# Mutating an antibody against a Mesorhizobium DUF982 protein

The surface this antibody covers is a patch of helices and neighboring loops, where acidic and basic side chains lie beside hydrophobic ones. It belongs to a DUF982 domain-containing protein from Mesorhizobium.

Target sequence: MSEFLPLKVKFADGKSMIVGCLTDVELALEGQWRNPEAHAYREALRLVKAAKNGECRPTVAFAAFVTAAGQQRLLQTTSPSAALGIFDIMAASIKQ

Starting antibody variable domains: VH: EVQLQESGAELMKPGASVKISCKATGYTFTDYYMEWIKQRPGHSLEWIGEINPKKGRTYYNEKVKGKVTFTADASSNTAYMQLSSLTSEDSAVYYCARDEGPLGYWGQGTTLTVSS VL: DIELTQSPATLSVTPGDSVSLSCRASQSVQELLHWYQQKSHESPRLLIKYADMLESGIPSRFSGSGSGTDFTLSINSVETEDFGVYFCQQSLELPKTFGGGTKLDIK

A model of the two together, with the target as the first chain:
């Protein structure tokens, strides 16, 4: 079973994957992002590493990933449950 | 051991420019953004901005646009902050800090005093 | 910009007391909230990262809690070396911002 509510991610080069665990988040961060210098992307990279080292909870890394992916318009949602999960994370995060 | 060593205190006149340095040792300088923080007497800490020392890209707080310029010299492991057109409002302690998300390593601070 | 409001502004205690310091964000910062201690004429020192993770070398009497908008730094049995100013800081978005600080004074 996945650790997180599964999300479909579509990268800037058109490739896609399903993200449902911390390993998937790691792999997704290696994909083609529109702006790899963006602050939220850099935070997601740091937090995935921290979560793998037991320095933060995996859900913290996942929330940071969803924030970064959402800001770069990489998230695709095909189920109502996934859409609700994304809305919850995006509503909790800072937009500017 | 990670260390950030800033240049010494500066006494400047209004209208002048000053360049504060931050020399990094104990880690790979180009692997981390360097951030700058201002603290005026009796005030909280204010984030000024950051620089990617590998690529030279910068991000400035809107409040300081046109006032500050960041540079970095990878050959000397040194980041720089230049302040221009100094006023008394620029009198503060300036810190460099290594960006890890949180700021785990700070310079000792550079006191800048601007007076006529 | 995300505003961080710390309370109280000053907290006077006797060594041995336990205290809690509050930091409230104007909007969610998730768990990307960090705590620093600053003593007179010193640089800030990182105490707690990511809301509740104790930084290496920091005494275990310090702890953090919270997520979203409400965060707490707790000091169990304050020692004389703990007096100083405490700042919270968010790193969710740029510009990064700091709270106004809580001064911990000896009573």
């Amino acid at each position: 079973m996945s650790e997180f509510l599964p999300l479909k991610v579509k990268f800037a080069d058109g490739k896609s994957m399903i993200v449902g665990c911390l390993t998937d988040v790691e792999l997704a961060l290696e994909g083609q992002w529109r702006n790899p210098e963006a602050h939220a992307y850099r935070e997601a990279l740091r937090l995935v590493k921290a979560a793998k080292n037991g320095e933060c909870r995996p859900t913290v890394a996942f929330a940071a990933f969803v924030t970064a992916a959402g800001q770069q318009r990489l998230l695709q949602t095909t189920s109502p449950s996934a859409a609700l999960g994304i809305f919850d994370i995006m509503a909790a995060s800072i937009k500017q | 051991e990670v260390q950030l060593q800033e240049s010494g205190a500066e006494l400047m006149k209004p209208g002048a420019s000053v360049k504060i340095s931050c020399k990094a040792t104990g880690y790979t300088f180009t692997d981390y953004y360097m951030e700058w923080i201002k603290q005026r007497p009796g005030h909280s800490l204010e984030w000024i901005g950051e620089i990617n020392p590998k690529k030279g890209r910068t991000y400035y707080n809107e409040k300081v646009k046109g006032k500050v310029t960041f540079t970095a010299d990878a050959s000397s492991n040194t980041a720089y902050m230049q302040l221009s057109s100094l006023t008394s409002e620029d009198s503060a302690v300036y810190y460099c800090a290594r960006d890890e998300g949180p700021l785990g390593y700070w310079g000792q601070g550079t006191t800048l005093t601007v007076s006529s | 910009d995300i505003e961080l409001t710390q309370s109280p502004a000053t907290l006077s205690v006797t060594p041995g007391d336990s205290v809690s310091l509050s930091c409230r964000a104007s909007q969610s910062v998730q768990e990307l909230l960090h705590w620093y201690q600053q003593k007179s004429h010193e640089s800030p020192r990182l105490l707690i990262k990511y809301a509740d993770m104790l930084e290496s070398g920091i005494p275990s009497r310090f702890s953090g809690s919270g997520s979203g908008t409400d965060f707490t730094l707790s000091i169990n049995s304050v020692e004389t070396e703990d007096f100083g100013v405490y700042f919270c800081q968010q790193s969710l978005e740029l510009p990064k911002t700091f709270g106004g600080g809580t001064k911990l004074d000896i009573k």

Numbering runs sequentially along each chain, without an antibody scheme. Every structure and outcome here is a computed prediction, not a laboratory measurement.

Initially, the heavy chain meets target Glu37, Arg42 and Arg46, while the light chain covers a region including target His39, Leu47, Val60 and Thr67. Each mutant is compared with its parent, the best design so far.

## Heavy-chain glycine 101 to arginine

Is heavy-chain glycine 101 to arginine likely to hurt the interaction? Yes, it likely hurts it badly.

This glycine, in CDR-H3, only grazes target Glu43 and Arg46. With arginine, the antibody cannot be placed reliably on the target, perhaps because there is little room for a side chain.

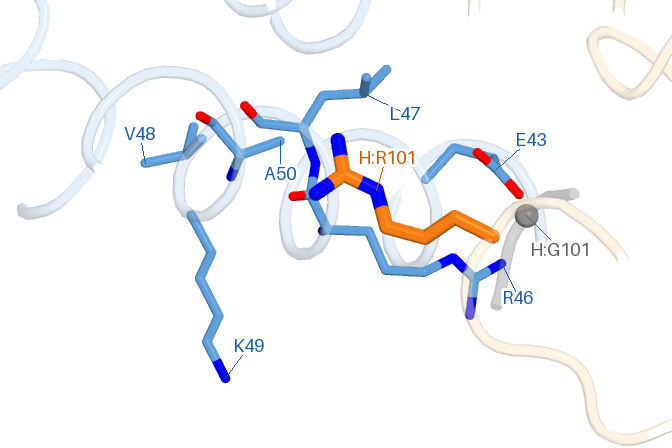
Heavy-chain glycine 101 (gray) to arginine (orange), overlaid on the parent's pose, with target residues including Glu43, Arg46 and Leu47 in blue. These views use one predicted model apiece and draw its polar contacts as dashes; the description keeps to bonds found in a majority of the models.

## Heavy-chain glycine 101 to aspartate, light-chain methionine 53 to glutamate

Do heavy-chain glycine 101 to aspartate and light-chain methionine 53 to glutamate damage the interface? Yes, binding likely suffers greatly.

No convincing complex emerges. The methionine, in CDR-L2, rests against target Glu55, so both new acids could face like charges, the aspartate at target Glu43. Replacing glycine may itself be costly, and the effects cannot be separated.

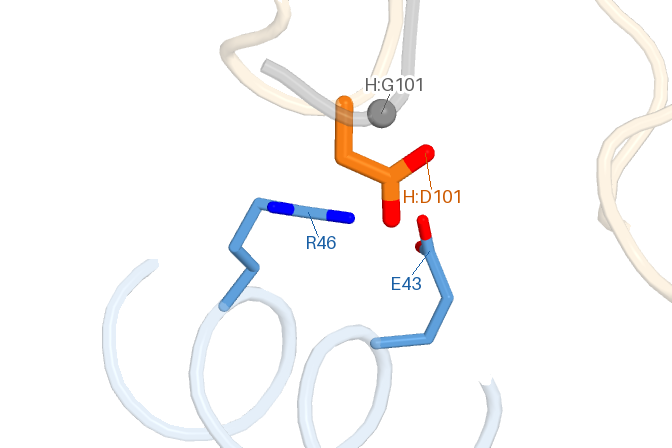
Heavy-chain glycine 101 to aspartate, overlaid on the parent's pose beside target Glu43 and Arg46.

## Heavy-chain lysine 55 to arginine

Does heavy-chain lysine 55 to arginine gain or lose affinity? Neither; predicted affinity is about the same.

Either positive side chain forms a salt bridge from CDR-H2 to target Glu37. The parent keeps its lysine.

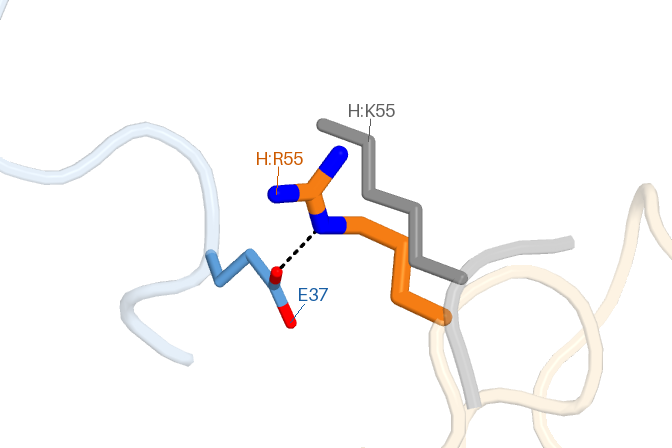
Heavy-chain lysine 55 to arginine, with target Glu37.

## Heavy-chain glycine 101 to glutamate

Should heavy-chain glycine 101 to glutamate be considered a downgrade? Yes, a large predicted downgrade.

Although target Arg46 offers an opposite charge nearby, the antibody again finds no dependable placement. Both charges fare badly here, suggesting that glycine's smallness or backbone flexibility is what matters.

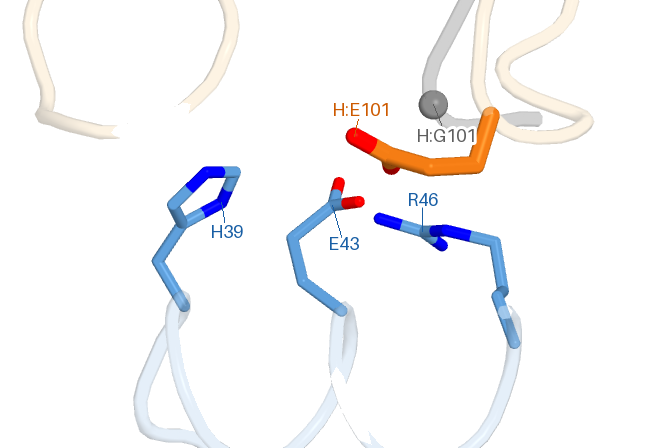
Heavy-chain glycine 101 to glutamate, overlaid on the parent's pose near target His39, Glu43 and Arg46.

## Heavy-chain aspartate 99 to glutamate

Is heavy-chain aspartate 99 to glutamate an upgrade? Yes, it is a predicted upgrade and becomes the parent.

Both acids form salt bridges from CDR-H3 to target Arg42 and Arg46, but aspartate also sits close to target Glu43. Glutamate, one carbon longer, appears to escape that repulsion. Light-chain Tyr50 also gains contact with target Glu43.

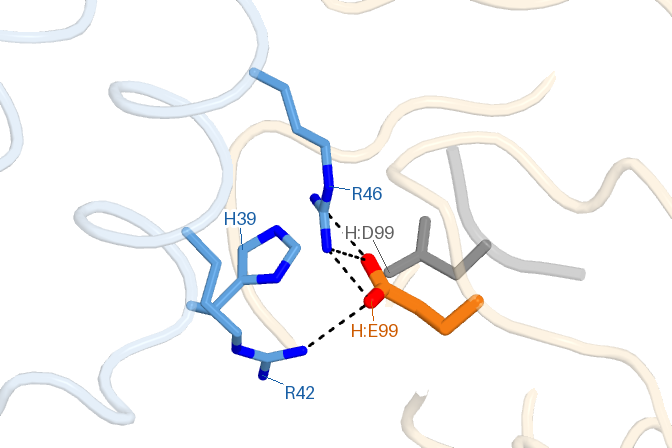
Heavy-chain aspartate 99 to glutamate, with target His39, Arg42 and Arg46.

## Light-chain serine 28 to glutamine

Is light-chain serine 28 to glutamine likely to weaken the interaction? Yes, it is expected to weaken it sharply.

In CDR-L1, serine brushes target Ser93, and glutamine brushes target Ile94 as well. Light-chain Asp52 even gains a salt bridge to target Arg57. These contacts do not explain the loss.

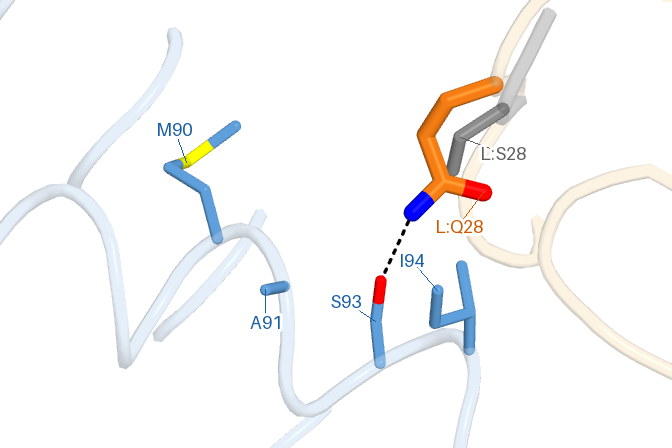
Light-chain serine 28 to glutamine, near target Ser93 and Ile94.

## Light-chain glutamine 30 to tyrosine

Does light-chain glutamine 30 to tyrosine damage the interface? Yes, modelled binding suffers severely.

This CDR-L1 glutamine hydrogen-bonds to target Thr67 and lies against Ser93, whereas tyrosine meets target Leu84 and Asp88. Despite gains elsewhere, light-chain Leu32 loses target Glu43 and Leu47, and heavy-chain Glu99 comes close to that same target acid. The ring seems to unsettle the surrounding fit.

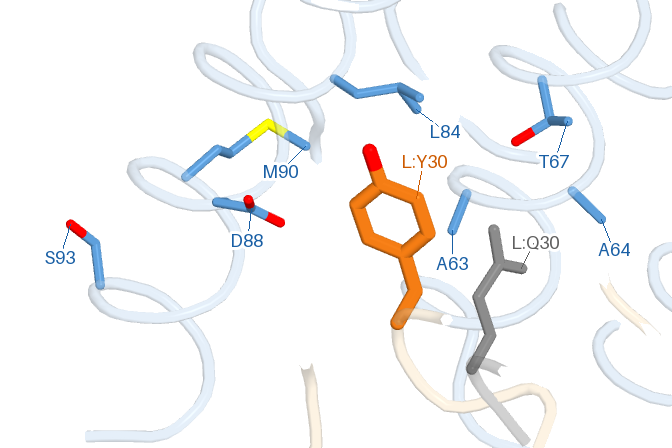
Light-chain glutamine 30 to tyrosine, with target Thr67, Leu84, Asp88 and Ser93.

## Light-chain leucine 92 to tyrosine

Does light-chain leucine 92 to tyrosine gain or lose affinity? It gains predicted affinity and is carried forward.

Leucine, in CDR-L3, scarcely reaches target His39. Tyrosine settles against target Thr67, so its longer, flat side chain probably puts an underused position to work.

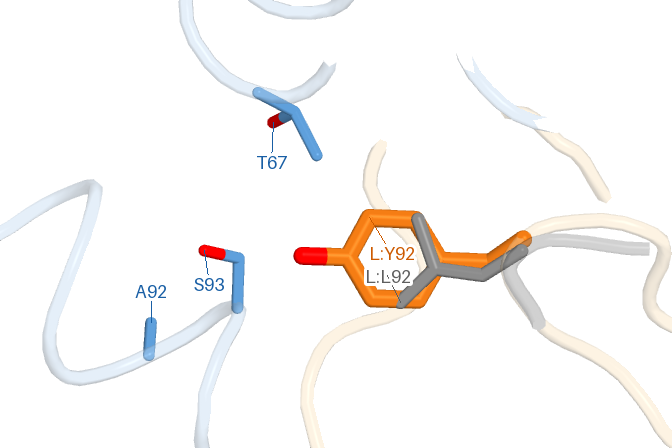
Light-chain leucine 92 to tyrosine, with target Thr67, Ala92 and Ser93.

## Light-chain glutamate 31 to leucine, leucine 94 to valine

Is light-chain glutamate 31 to leucine, paired with leucine 94 to valine, a downgrade? Yes, a steep one is predicted.

In the parent, light-chain Glu31 forms a salt bridge with target Arg57 and touches Val60, while light-chain Leu94 leans on target His39. The mutant yields no trustworthy complex. The lost charge, the shorter valine or both could be responsible.

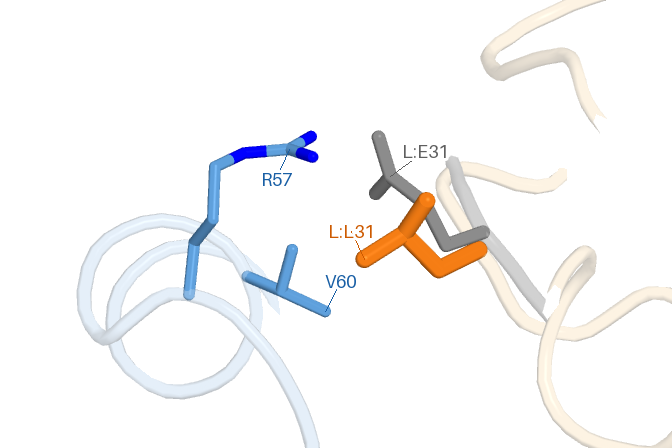
Light-chain glutamate 31 to leucine, overlaid on the parent's pose beside target Arg57 and Val60.

## Light-chain serine 91 to asparagine

Is light-chain serine 91 to asparagine an upgrade? No, it is a computed downgrade.

Both CDR-L3 residues hydrogen-bond to target Glu43 and make a backbone hydrogen bond with target His39, which asparagine also presses against. However, heavy-chain Glu99 nears target Glu43, and light-chain Gln27 loses target Lys95. The added bulk may nudge the interface out of alignment.

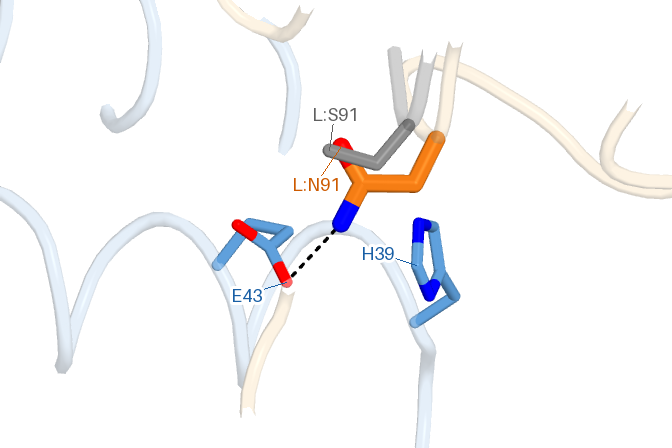
Light-chain serine 91 to asparagine, with target His39 and Glu43.

## Heavy-chain tyrosine 33 to leucine

Is heavy-chain tyrosine 33 to leucine likely to hurt the interaction? Yes, weaker binding is predicted.

This CDR-H1 tyrosine hydrogen-bonds to target Glu37 and lies against target Arg42. Leucine keeps only the arginine contact, and heavy-chain Glu50 loses its salt bridge to that arginine. A broad aromatic face may help organize this charged cluster.

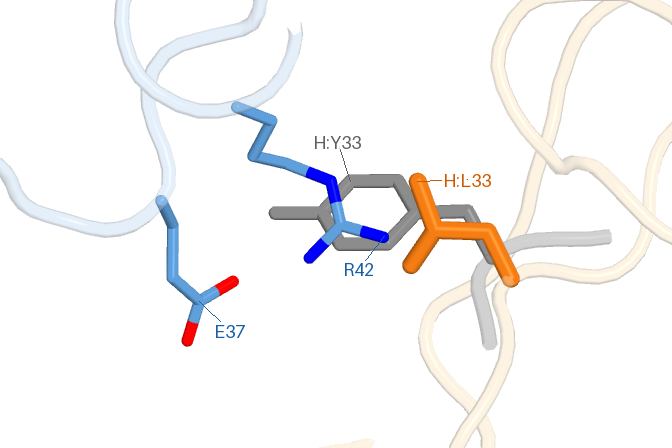
Heavy-chain tyrosine 33 to leucine, with target Glu37 and Arg42.

## Light-chain leucine 32 to proline, tyrosine 92 to histidine

Do light-chain leucine 32 to proline and tyrosine 92 to histidine damage the interface? Yes, predicted binding suffers heavily.

Leucine nestles against target Glu43 and Leu47, which proline only skims. Histidine meets target Ser93 instead of Thr67. Either change could hurt, and proline may also distort CDR-L1.

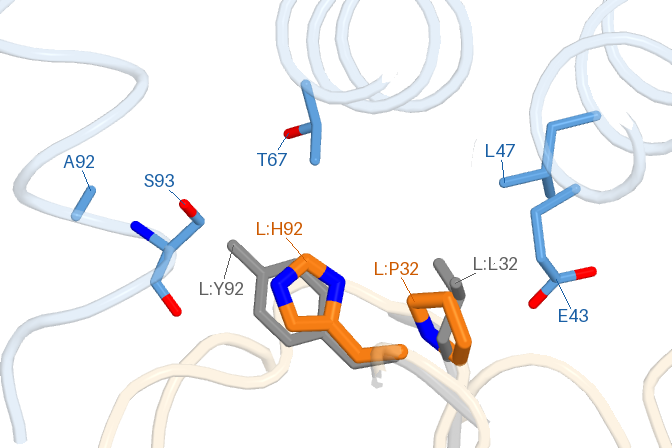
Light-chain leucine 32 to proline and tyrosine 92 to histidine, with target Glu43, Leu47, Thr67 and Ser93.

## Light-chain tyrosine 92 to asparagine

Does light-chain tyrosine 92 to asparagine gain or lose affinity? It loses predicted affinity.

Asparagine gives up target Thr67 and, like the original leucine, only grazes target His39. Light-chain Gln30 also loses target Ala63. Tyrosine's reach again looks important.

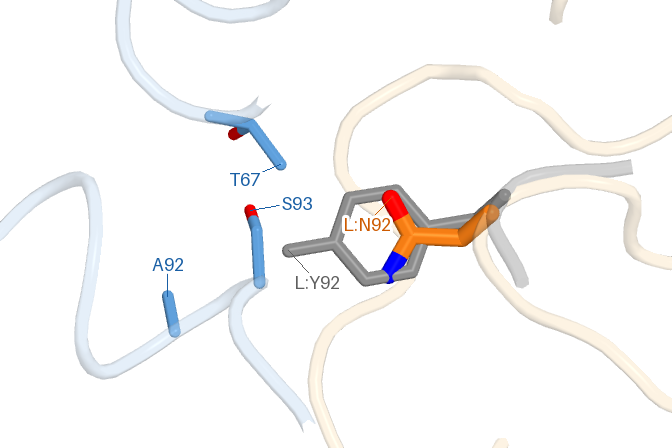
Light-chain tyrosine 92 to asparagine, with target Thr67, Ala92 and Ser93.

## Heavy-chain asparagine 52 to lysine

Should heavy-chain asparagine 52 to lysine count as a downgrade? Yes, a major one in the prediction.

Asparagine hydrogen-bonds to target Glu37. Lysine could in principle form a salt bridge, yet no reliable complex results. It may be too long, or add too much positive charge beside heavy-chain Lys55 and Arg57 in CDR-H2.

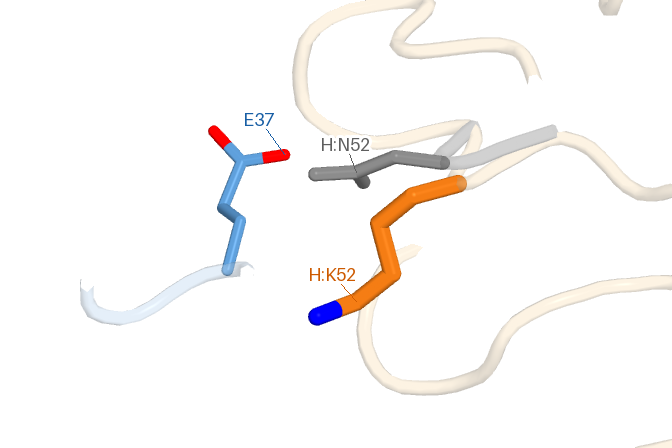
Heavy-chain asparagine 52 to lysine, overlaid on the parent's pose beside target Glu37.

## Heavy-chain tyrosine 33 to tryptophan, light-chain glutamate 55 to glutamine

Is heavy-chain tyrosine 33 to tryptophan, with light-chain glutamate 55 to glutamine, an upgrade? Yes, it is a predicted upgrade, and both mutations are kept.

Tryptophan trades the hydrogen bond to target Glu37 for packing and still covers target Arg42. Light-chain position 55, in CDR-L2, has no consistent target contact before or after.

The antibody also shifts. Heavy-chain Tyr59 gains a hydrogen bond to target Asn35, and light-chain Ser28 meets target Ile94. Heavy-chain Lys55 now touches target Glu37 without a salt bridge, and light-chain Gln27 leaves target Lys95. The larger ring is a plausible contributor, but neither mutation is tested alone.

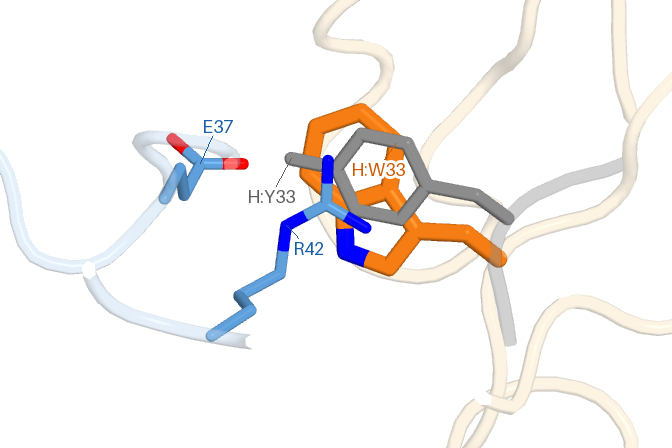
Heavy-chain tyrosine 33 to tryptophan, with target Glu37 and Arg42.

## Light-chain leucine 32 to phenylalanine, aspartate 52 to threonine

Are light-chain leucine 32 to phenylalanine and aspartate 52 to threonine likely to hurt the interaction? Yes, much weaker binding is expected.

Phenylalanine retains target Glu43 and Leu47 and adds Ala64, while neither residue at light-chain position 52 steadily touches the target. The contacts leave this drop unexplained.

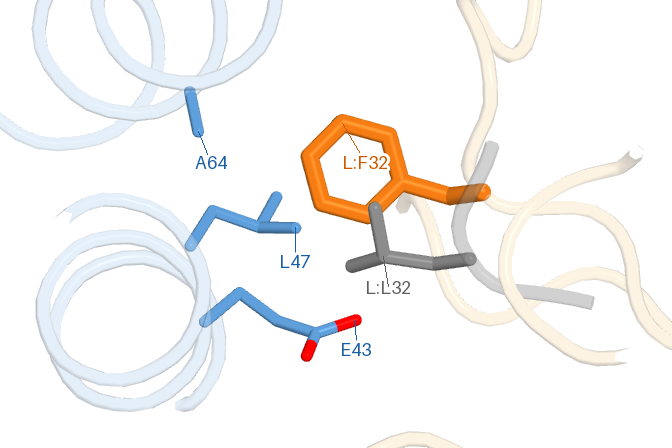
Light-chain leucine 32 to phenylalanine, with target Glu43, Leu47 and Ala64.

## What this target wants from a binder

The best design combines heavy-chain Trp33 and Glu99 with light-chain Gln55 and Tyr92. It has a confidently modelled interface and is predicted to bind far better than the starting antibody.

Final sequence: VH: EVQLQESGAELMKPGASVKISCKATGYTFTDYWMEWIKQRPGHSLEWIGEINPKKGRTYYNEKVKGKVTFTADASSNTAYMQLSSLTSEDSAVYYCAREEGPLGYWGQGTTLTVSS VL: DIELTQSPATLSVTPGDSVSLSCRASQSVQELLHWYQQKSHESPRLLIKYADMLQSGIPSRFSGSGSGTDFTLSINSVETEDFGVYFCQQSYELPKTFGGGTKLDIK

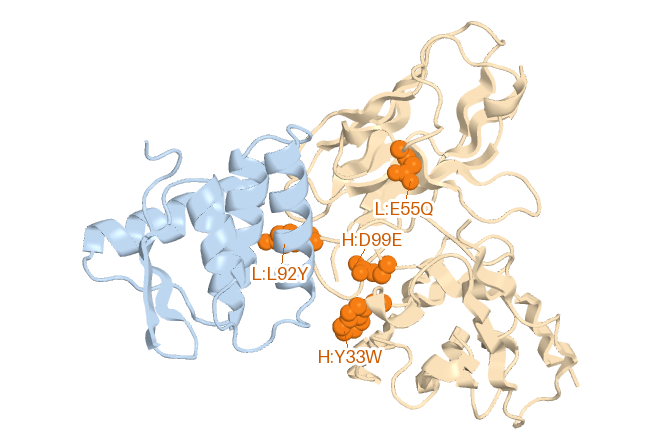
The final complex, with the target pale blue, the antibody pale orange and mutated side chains as orange spheres.

On the heavy chain, the predictions favor a large aromatic at 33 over target Glu37 and Arg42, and asparagine at 52 to hydrogen-bond with target Glu37. Glutamates at heavy-chain 50 and 99 pair with target Arg42, the latter also reaching Arg46 while avoiding Glu43.

On the light chain, they favor glutamine at 30 and tyrosine at 92 against target Thr67, and small serines at 28 and 91. Light-chain Glu31, Leu32, Met53 and Leu94 also seem worth keeping, though that evidence comes only from double mutants.

The predictions discourage replacing heavy-chain Gly101 with a charged residue, putting lysine at heavy-chain 52, or shrinking the aromatics at heavy-chain 33 and light-chain 92. On this surface, a nearby opposite charge or an extra contact appears to help only when the side chain also fits.